Client: My target is a PqqD family protein from Bacteroidota.

Target sequence: MKLRKDLMLRNLGDEYVIIDPEQDMIDMSKVYTLNETAAFLWRELQGEEFSVATVTEVLLTYYNVDRAIAEADALRLVQDFERQGLLTE

Starting antibody Fv: VH: EVQLVESGGGLVQPGGSLRLSCAASGFTISGLFMHWVRQAPGKGLEWVASINVYDGSTSYADSVKGRFTISADTSKNTAYLQMNSLRAEDTAVYYCARSGGGSPRYQMKGLLFYWGQGTLVTVSS VL: DIQMTQSPSSLSASVGDRVTITCRASQSILKALAWYQQKPGKAPKLLIYSADRLQSGVPSRFSGSRSGTDFTLTISSLQPEDFATYYCQQGRSNPLTFGQGTKVEIK

Predicted complex (target, then binder):
Amino acid sequence: MKLRKDLMLRNLGDEYVIIDPEQDMIDMSKVYTLNETAAFLWRELQGEEFSVATVTEVLLTYYNVDRAIAEADALRLVQDFERQGLLTE
Amino acid sequence: EVQLVESGGGLVQPGGSLRLSCAASGFTISGLFMHWVRQAPGKGLEWVASINVYDGSTSYADSVKGRFTISADTSKNTAYLQMNSLRAEDTAVYYCARSGGGSPRYQMKGLLFYWGQGTLVTVSS
Amino acid sequence: DIQMTQSPSSLSASVGDRVTITCRASQSILKALAWYQQKPGKAPKLLIYSADRLQSGVPSRFSGSRSGTDFTLTISSLQPEDFATYYCQQGRSNPLTFGQGTKVEIK
């Protein structure tokens, strides 16, 4: 799977948001926000073919986290990206 | 502005003890890794110790295990290095360093984003 | 333990030259590599993290790249202020380890 390349990551101080720059008006009830770790993953995965296993290994490489926790979080993140329409077909 | 300020260096005899402090400002040390790295005169960089400030877990270089203790006090936003049984080969500038940011569950562990100015420790008779 | 082998140990170059410093890891570290600059009497300063990402405030003449376990720091046009010693560092696993350093002297 791949991330959409037509989206922008914006830093809003305490958190990050994914913005579609083609939209004339942003619906604040549908803004998808990322914490710092998810924003780091978004940047690392840009332009890459990846899987849940890929995301898991990036988490284990850069962060102090148990494998089981990283696997569960990677799966949840990928499911959220898919649900929010952030992946290419 | 992220700032780290080391203090507590000085001249000490072999077998002596010294405690270094690393006062952090511009951020809170909670949820981060804090590190000590040393550099002997004219030599390269050597990692000494790390602490995960979230859960208190620590790690040490083999050359200092059993003699040095890294700790942190979140109420003072300060990390420490207690150095016991000092040897001449411990003579170095000691740098405090901070990891990259992350969430409470995810603390970036291995890259040293910000460094203090260093404090000199001299172990000599 | 992961050994970081850095080369050359020193080099001399003129202002405007392209400078390349290499670092090899003894085993895979993925992209968990940083490059630091250290000037005499001063603390190290992060230039590049995650092998190829430029730290905020670092001039764009600095760049990093990776091929497997081989890592490269490039200064595209050397400036007088780039006289320093450069270190690579792996952050994959403890003990965290540094290359031996490369002293860059301006001719």

Consultant: Every structure and effect I describe comes from computational prediction, not measurement.

Client: Numbering each chain sequentially, would binding be better or worse after three VH mutations: G to F at position 102, R to H at 105 and Y to N at 106?

Consultant: Worse, the prediction says, so the starting design remains the current lead. There, VH Y106 lies against target T37, L59, Y63 and V65 and hydrogen-bonds to D73, which also forms a salt bridge with VH R105. The variant cannot be placed reliably. Losing both ring and charge may hurt, though the mutations cannot be separated.

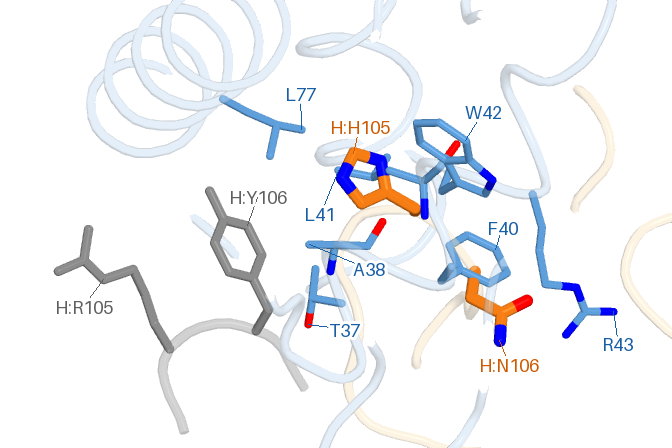
VH Y to N at 106 and R to H at 105, overlaid on the earlier pose near target T37 and F40, with old side chains gray, new ones orange and target residues blue. In every panel, a dashed line is a polar contact in that particular model; a bond that most other predictions lack is treated as absent in the text.

Client: Suppose L to V at VL position 30 were introduced. What would happen to binding?

Consultant: It is predicted to improve, making this the current lead. Both side chains rest on target T61. Elsewhere, VL R53 shifts from target R43 to the backbone of E44 and Q46. The shorter side chain may let VL settle differently, but its own contact doesn't explain the gain.

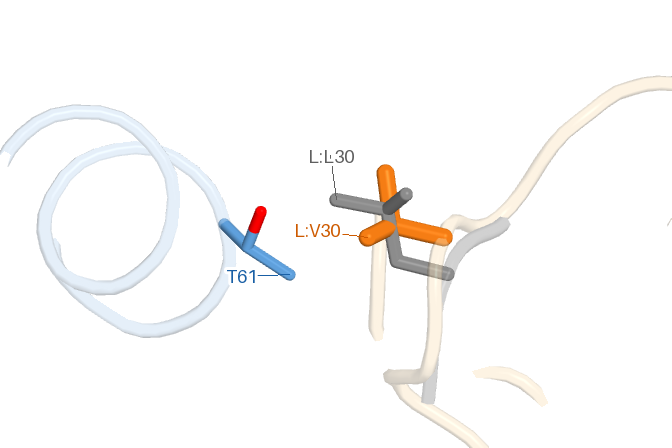
VL L to V at 30, with target T61.

Client: So if I introduce M to W at VH position 108, does binding go down?

Consultant: Yes, it drops in the prediction, and methionine stays. Tryptophan keeps the contacts with target F40 and Y63 and adds Y62. However, VH L111 loses target Y62, VL Y49 loses target F40, and VL S50 loses its hydrogen bond to target E44. With these neighbours, the bigger ring seems to displace other contacts.

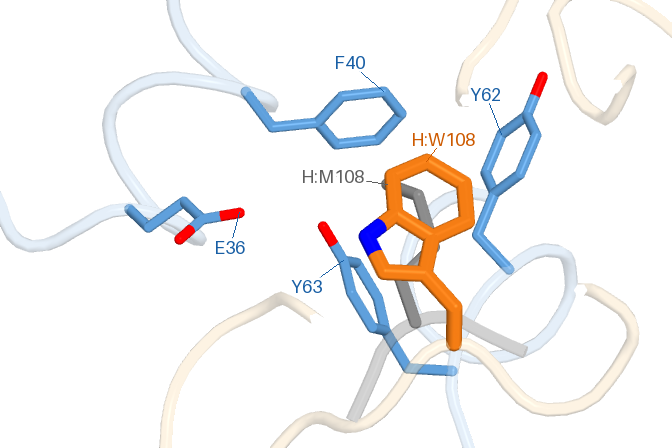
VH M to W at 108, among target F40, Y62 and Y63.

Client: I'm thinking about G to P at VH position 101, K to Y at VH 109 and S to N at VL 50. Worth it?

Consultant: Probably not; predicted binding falls sharply, with no dependable binding mode. In the current lead, VH K109 hydrogen-bonds to the backbone of target L60 and Y62, and VL S50 to target E44 and Y62. The replacements could upset those bonds, or proline could distort CDR-H3.

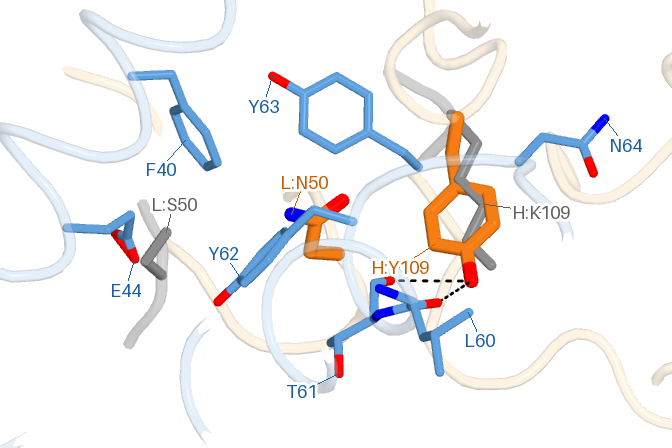
VH K to Y at 109 and VL S to N at 50, near target E44, L60 and Y62.

Client: Would binding be better or worse after M to E at VH position 108?

Consultant: Much worse, by prediction. Methionine sits against the rings of target F40 and Y63, whereas the glutamate variant finds no convincing fit. Burying a carboxylate there probably costs its hydration and offers little in return.

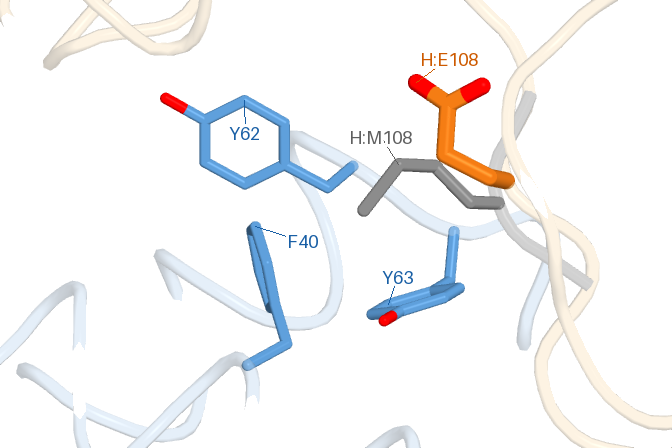
VH M to E at 108, with target F40, Y62 and Y63.

Client: Suppose that same VH position went from M to R. What would happen?

Consultant: Binding is expected to weaken greatly, again without a trustworthy placement. Arginine can stack on aromatic rings, but with both charges faring badly, I infer that this patch prefers an uncharged, hydrophobic partner. The current lead keeps methionine.

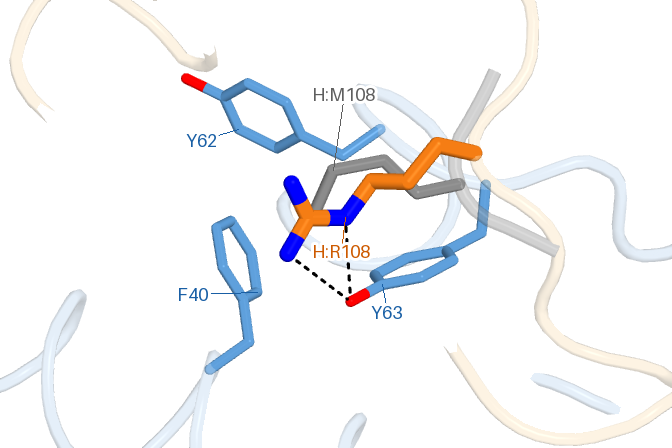
VH M to R at 108, with target F40, Y62 and Y63.

Client: If I introduce R to F at VH position 98, R to L at VL 53 and R to K at VL 92, does binding go down?

Consultant: Yes, the computed binding drops. VL R53 trades its bonds to the backbone of target E44 and Q46, and its salt bridge with E48, for leucine resting on R43. VL K92 only grazes target T61, to which arginine hydrogen-bonds. VH 98 has little contact either way. The lost polar contacts are plausible causes, and the current lead stands.

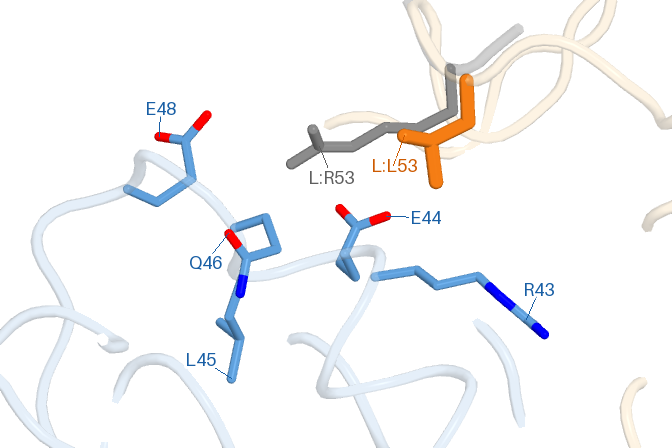
VL R to L at 53, near target R43, E44, Q46 and E48.

Client: Is it worth trying R to T at position 105, Y to T at 106 and L to F at 111, all in VH?

Consultant: Probably not; a large loss is predicted, and the docking becomes uncertain. Threonine is neutral, so it cannot replace the salt bridge from VH R105 to target D73, and it is probably too short to span VH Y106's hydrophobic site. Enlarging VH L111, which touches target Y62, may contribute too.

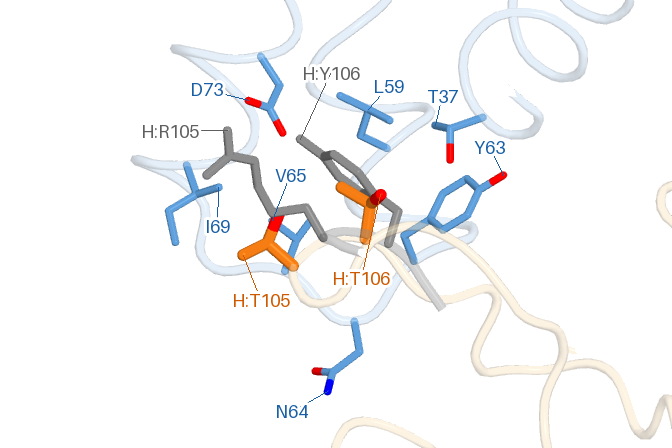
VH Y to T at 106 and R to T at 105, near target L59, Y63 and D73.

Client: Would binding be better or worse after G to R at VH position 102, Y to S at VH 106 and R to P at VL 92?

Consultant: Far worse in the model, which gives no reliable arrangement. Serine removes the ring of VH Y106, and proline cannot make VL R92's hydrogen bond to target T61. Arginine also adds bulk where glycine skims target E36, T37 and Y63. Any of these could be responsible.

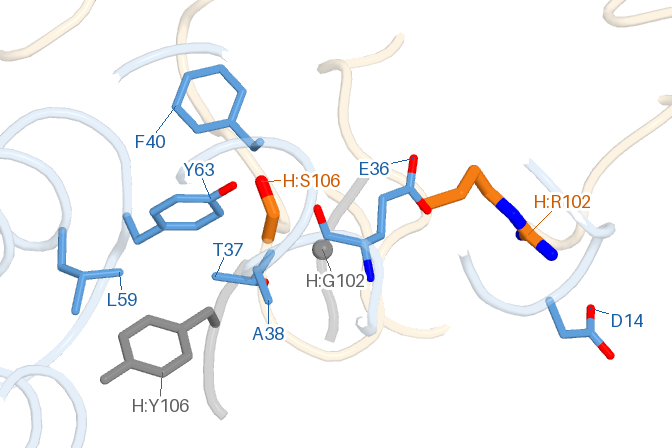
VH Y to S at 106 and G to R at 102, overlaid on the earlier pose near target E36, T37 and Y63.

Client: Suppose the next step is G to S at VH position 102, alone. What happens?

Consultant: Predicted binding improves, and this becomes the current lead. Serine only brushes target E36, and VL R53 loses its salt bridge with target E48, so the contacts don't account for it. Serine is less flexible than glycine and might steady CDR-H3.

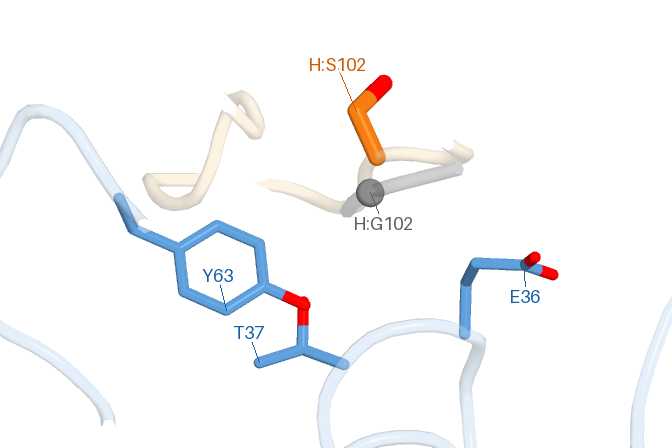
VH G to S at 102, beside target E36, T37 and Y63.

Client: If I introduce R to G at VH position 105, L to Y at VH 111 and Y to Q at VL 49, does binding go down?

Consultant: Yes, steeply, according to the prediction. The salt bridge from VH 105 to target D73 disappears, and VL 49 no longer touches target F40. VH 111 still meets target Y62, although VL S50 loses its hydrogen bond there. Giving up both a charge pair and aromatic packing probably outweighs the new backbone bonds elsewhere. The current lead stays.

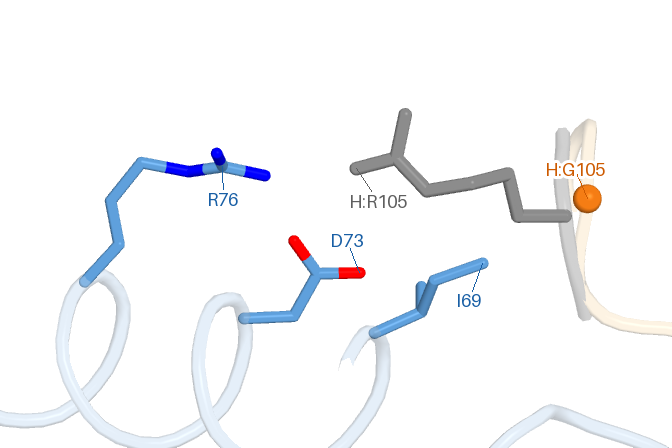
VH R to G at 105, near target I69, D73 and R76.

Client: I'm considering D to E at position 55, S to A at 102 and S to I at 103, all in VH. Worth it?

Consultant: Probably not; binding is predicted to fall heavily, leaving the pose unresolved. VH S103 touches target N35 and hydrogen-bonds to T37, while VH D55 and S102 are only glancing contacts. The mutations strip both neighbouring hydroxyls from CDR-H3, which may suit this polar edge poorly.

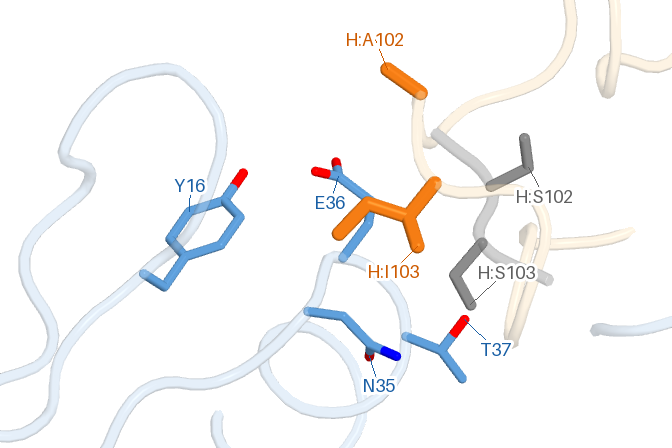
VH S to I at 103 and S to A at 102, overlaid on the earlier pose near target N35, E36 and T37.

Client: Would binding be better or worse after G to S at VH position 31, M to W at VH 108 and A to I at VL 32?

Consultant: Better, by prediction, and all three enter the current lead. VH W108 contacts target Y62 as well as F40 and Y63. VL I32 covers target T61 and Y62, where alanine reaches only Y62. VH 31 makes no lasting contact before or after. VH S102 also takes over the hydrogen bond to target T37 from VH S103.

Tryptophan alone is unfavourable in the earlier background, so its effect may depend on its surroundings, or the other mutations may offset it. No single mutation can take the credit.

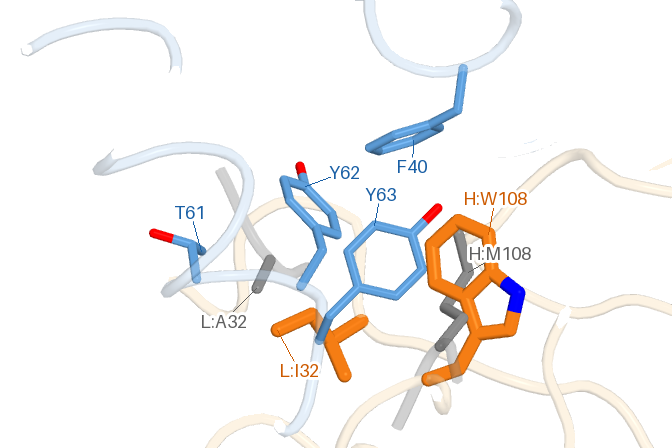
VH M to W at 108 and VL A to I at 32, with target F40, T61, Y62 and Y63.

Client: Suppose Y to G at VH position 54 were introduced. What would happen?

Consultant: Little change is predicted, so the current lead keeps tyrosine. Neither residue holds a contact with the target, which probably explains why the ring is dispensable. VL K31 loses its packing against target E44, at no evident cost.

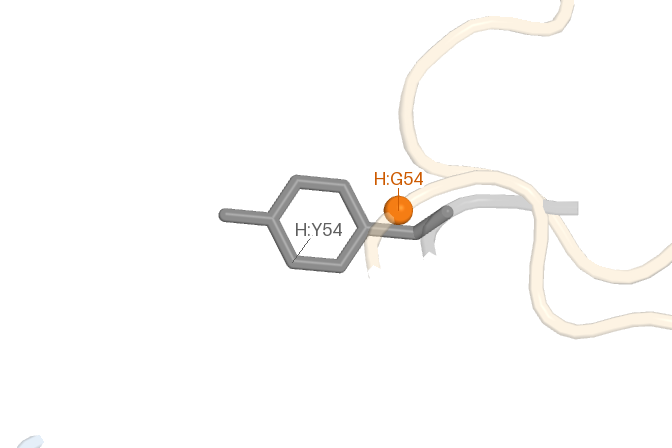
VH Y to G at 54, with no target residue close enough to draw.

Client: So if I introduce I to N at VL position 32, does binding go down?

Consultant: Yes, the modelled drop is large, and isoleucine stays. Asparagine still touches target Y62, but swaps packing on T61 for a hydrogen bond to its backbone. The two side chains are similar in size, so this suggests that hydrophobic coverage matters more here than an extra polar bond.

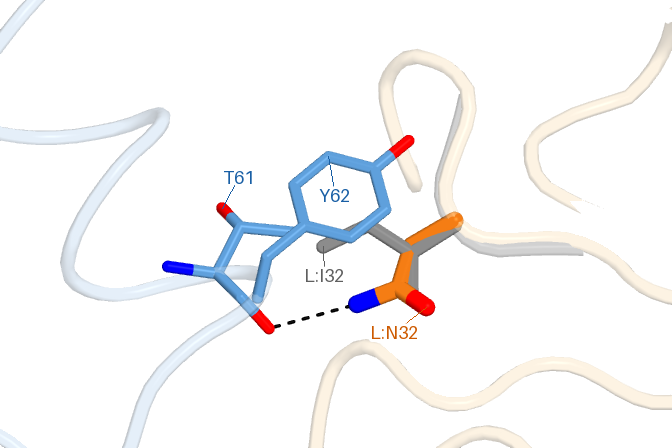
VL I to N at 32, with the old binder overlaid on the new pose beside target T61 and Y62.

Client: What about S to Y at VH position 102, Y to N at VH 106 and K to M at VL 31? Worth it?

Consultant: Probably not; predicted binding is far weaker, with no credible docking. VH S102's small hydroxyl side chain bonds to target T37, where tyrosine might crowd. VH 106 again loses its ring, and methionine cannot keep VL K31's salt bridge with target E44. Their separate effects are unknown.

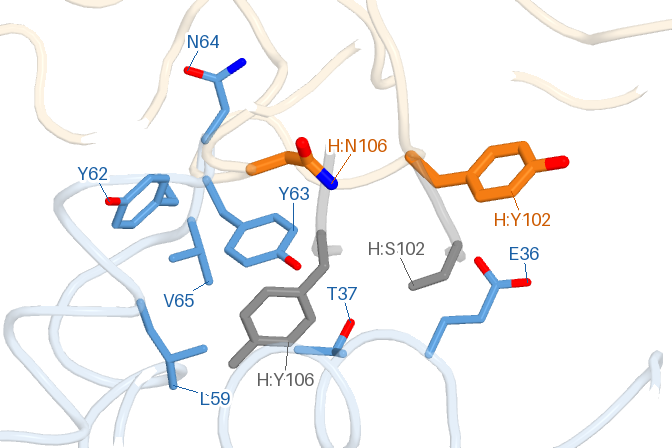
VH Y to N at 106 and S to Y at 102, overlaid on the earlier pose near target E36, T37 and Y63.

Client: Would binding be better or worse after W to E at VH position 108?

Consultant: Much worse, the prediction indicates. Tryptophan nestles among target F40, Y62 and Y63, while the glutamate variant has no well-defined fit. This matches the earlier charged replacements and supports reading the patch as hydrophobic.

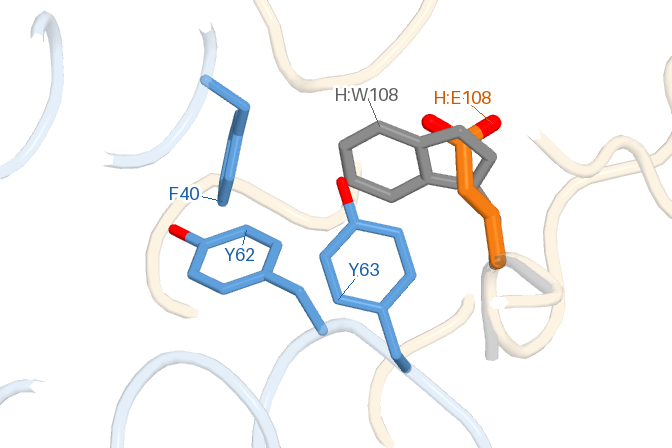
VH W to E at 108, among target F40, Y62 and Y63.

Client: Suppose VH received F to Y at position 33, Y to F at 106 and K to G at 109. What would happen?

Consultant: Binding is expected to weaken greatly, and the placement is uncertain. Phenylalanine keeps the ring at VH 106 but lacks the hydroxyl for target D73. Glycine removes VH K109's side chain, which lies along target Y63, and may loosen the backbone pairing with Y62. VH 33 gains a hydroxyl near target N64. The loss cannot be pinned on any one.

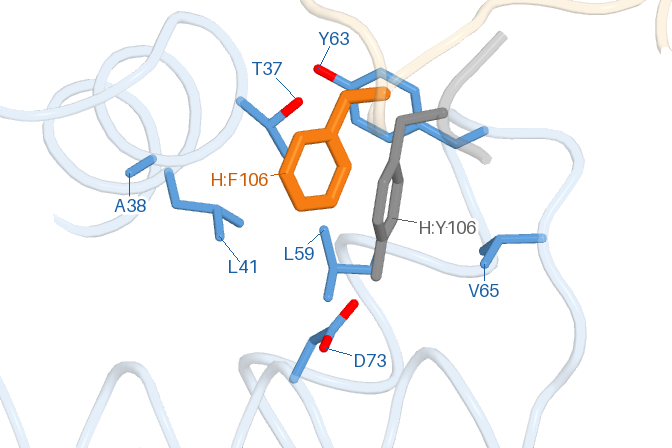
VH Y to F at 106, overlaid on the earlier pose near target L59, Y63, V65 and D73.

Client: Which design is best overall?

Consultant: The current lead, with VH S31, S102 and W108 and VL V30 and I32. It is predicted to bind far better than the start, with moderate confidence in the modelled interface.

Final sequences: VH: EVQLVESGGGLVQPGGSLRLSCAASGFTISSLFMHWVRQAPGKGLEWVASINVYDGSTSYADSVKGRFTISADTSKNTAYLQMNSLRAEDTAVYYCARSGGSSPRYQWKGLLFYWGQGTLVTVSS VL: DIQMTQSPSSLSASVGDRVTITCRASQSIVKILAWYQQKPGKAPKLLIYSADRLQSGVPSRFSGSRSGTDFTLTISSLQPEDFATYYCQQGRSNPLTFGQGTKVEIK

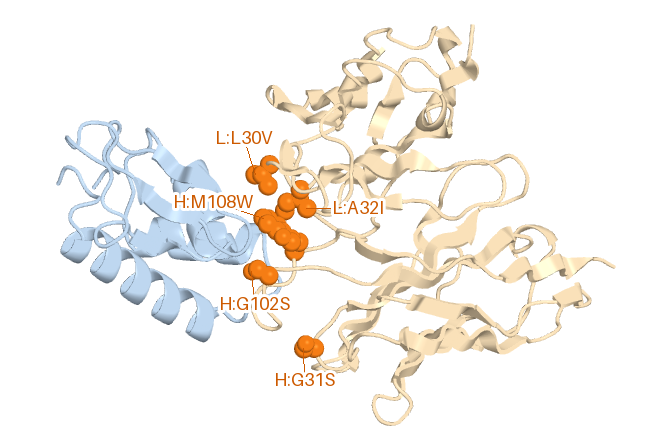
The final complex, with the target pale blue, the binder pale orange and side chains that differ from the start as orange spheres.

Client: What does this target want from a binder?

Consultant: The predictions favor hydrophobic cover on target F40, T61, Y62 and Y63. That means an uncharged, bulky residue at VH 108, with tryptophan favored only in the final combination, plus isoleucine at VL 32 and valine at VL 30.

They also favor keeping VH Y106 against target T37, L59, Y63 and V65, with its hydroxyl and VH R105's positive charge meeting target D73. VH Q107 and K109 pair with the backbone of target N64 and Y62, VH F33 rests on target N64, and VL K31 supplies a charge for target E44. None of these binder residues is mutated alone, so their individual importance is inferred. A small serine suits VH 102, beside target E36 and T37.

Avoid charge at VH 108 and a polar residue such as asparagine at VL 32, and be wary of replacing VH R105 or Y106, since every step that does so is predicted to bind worse.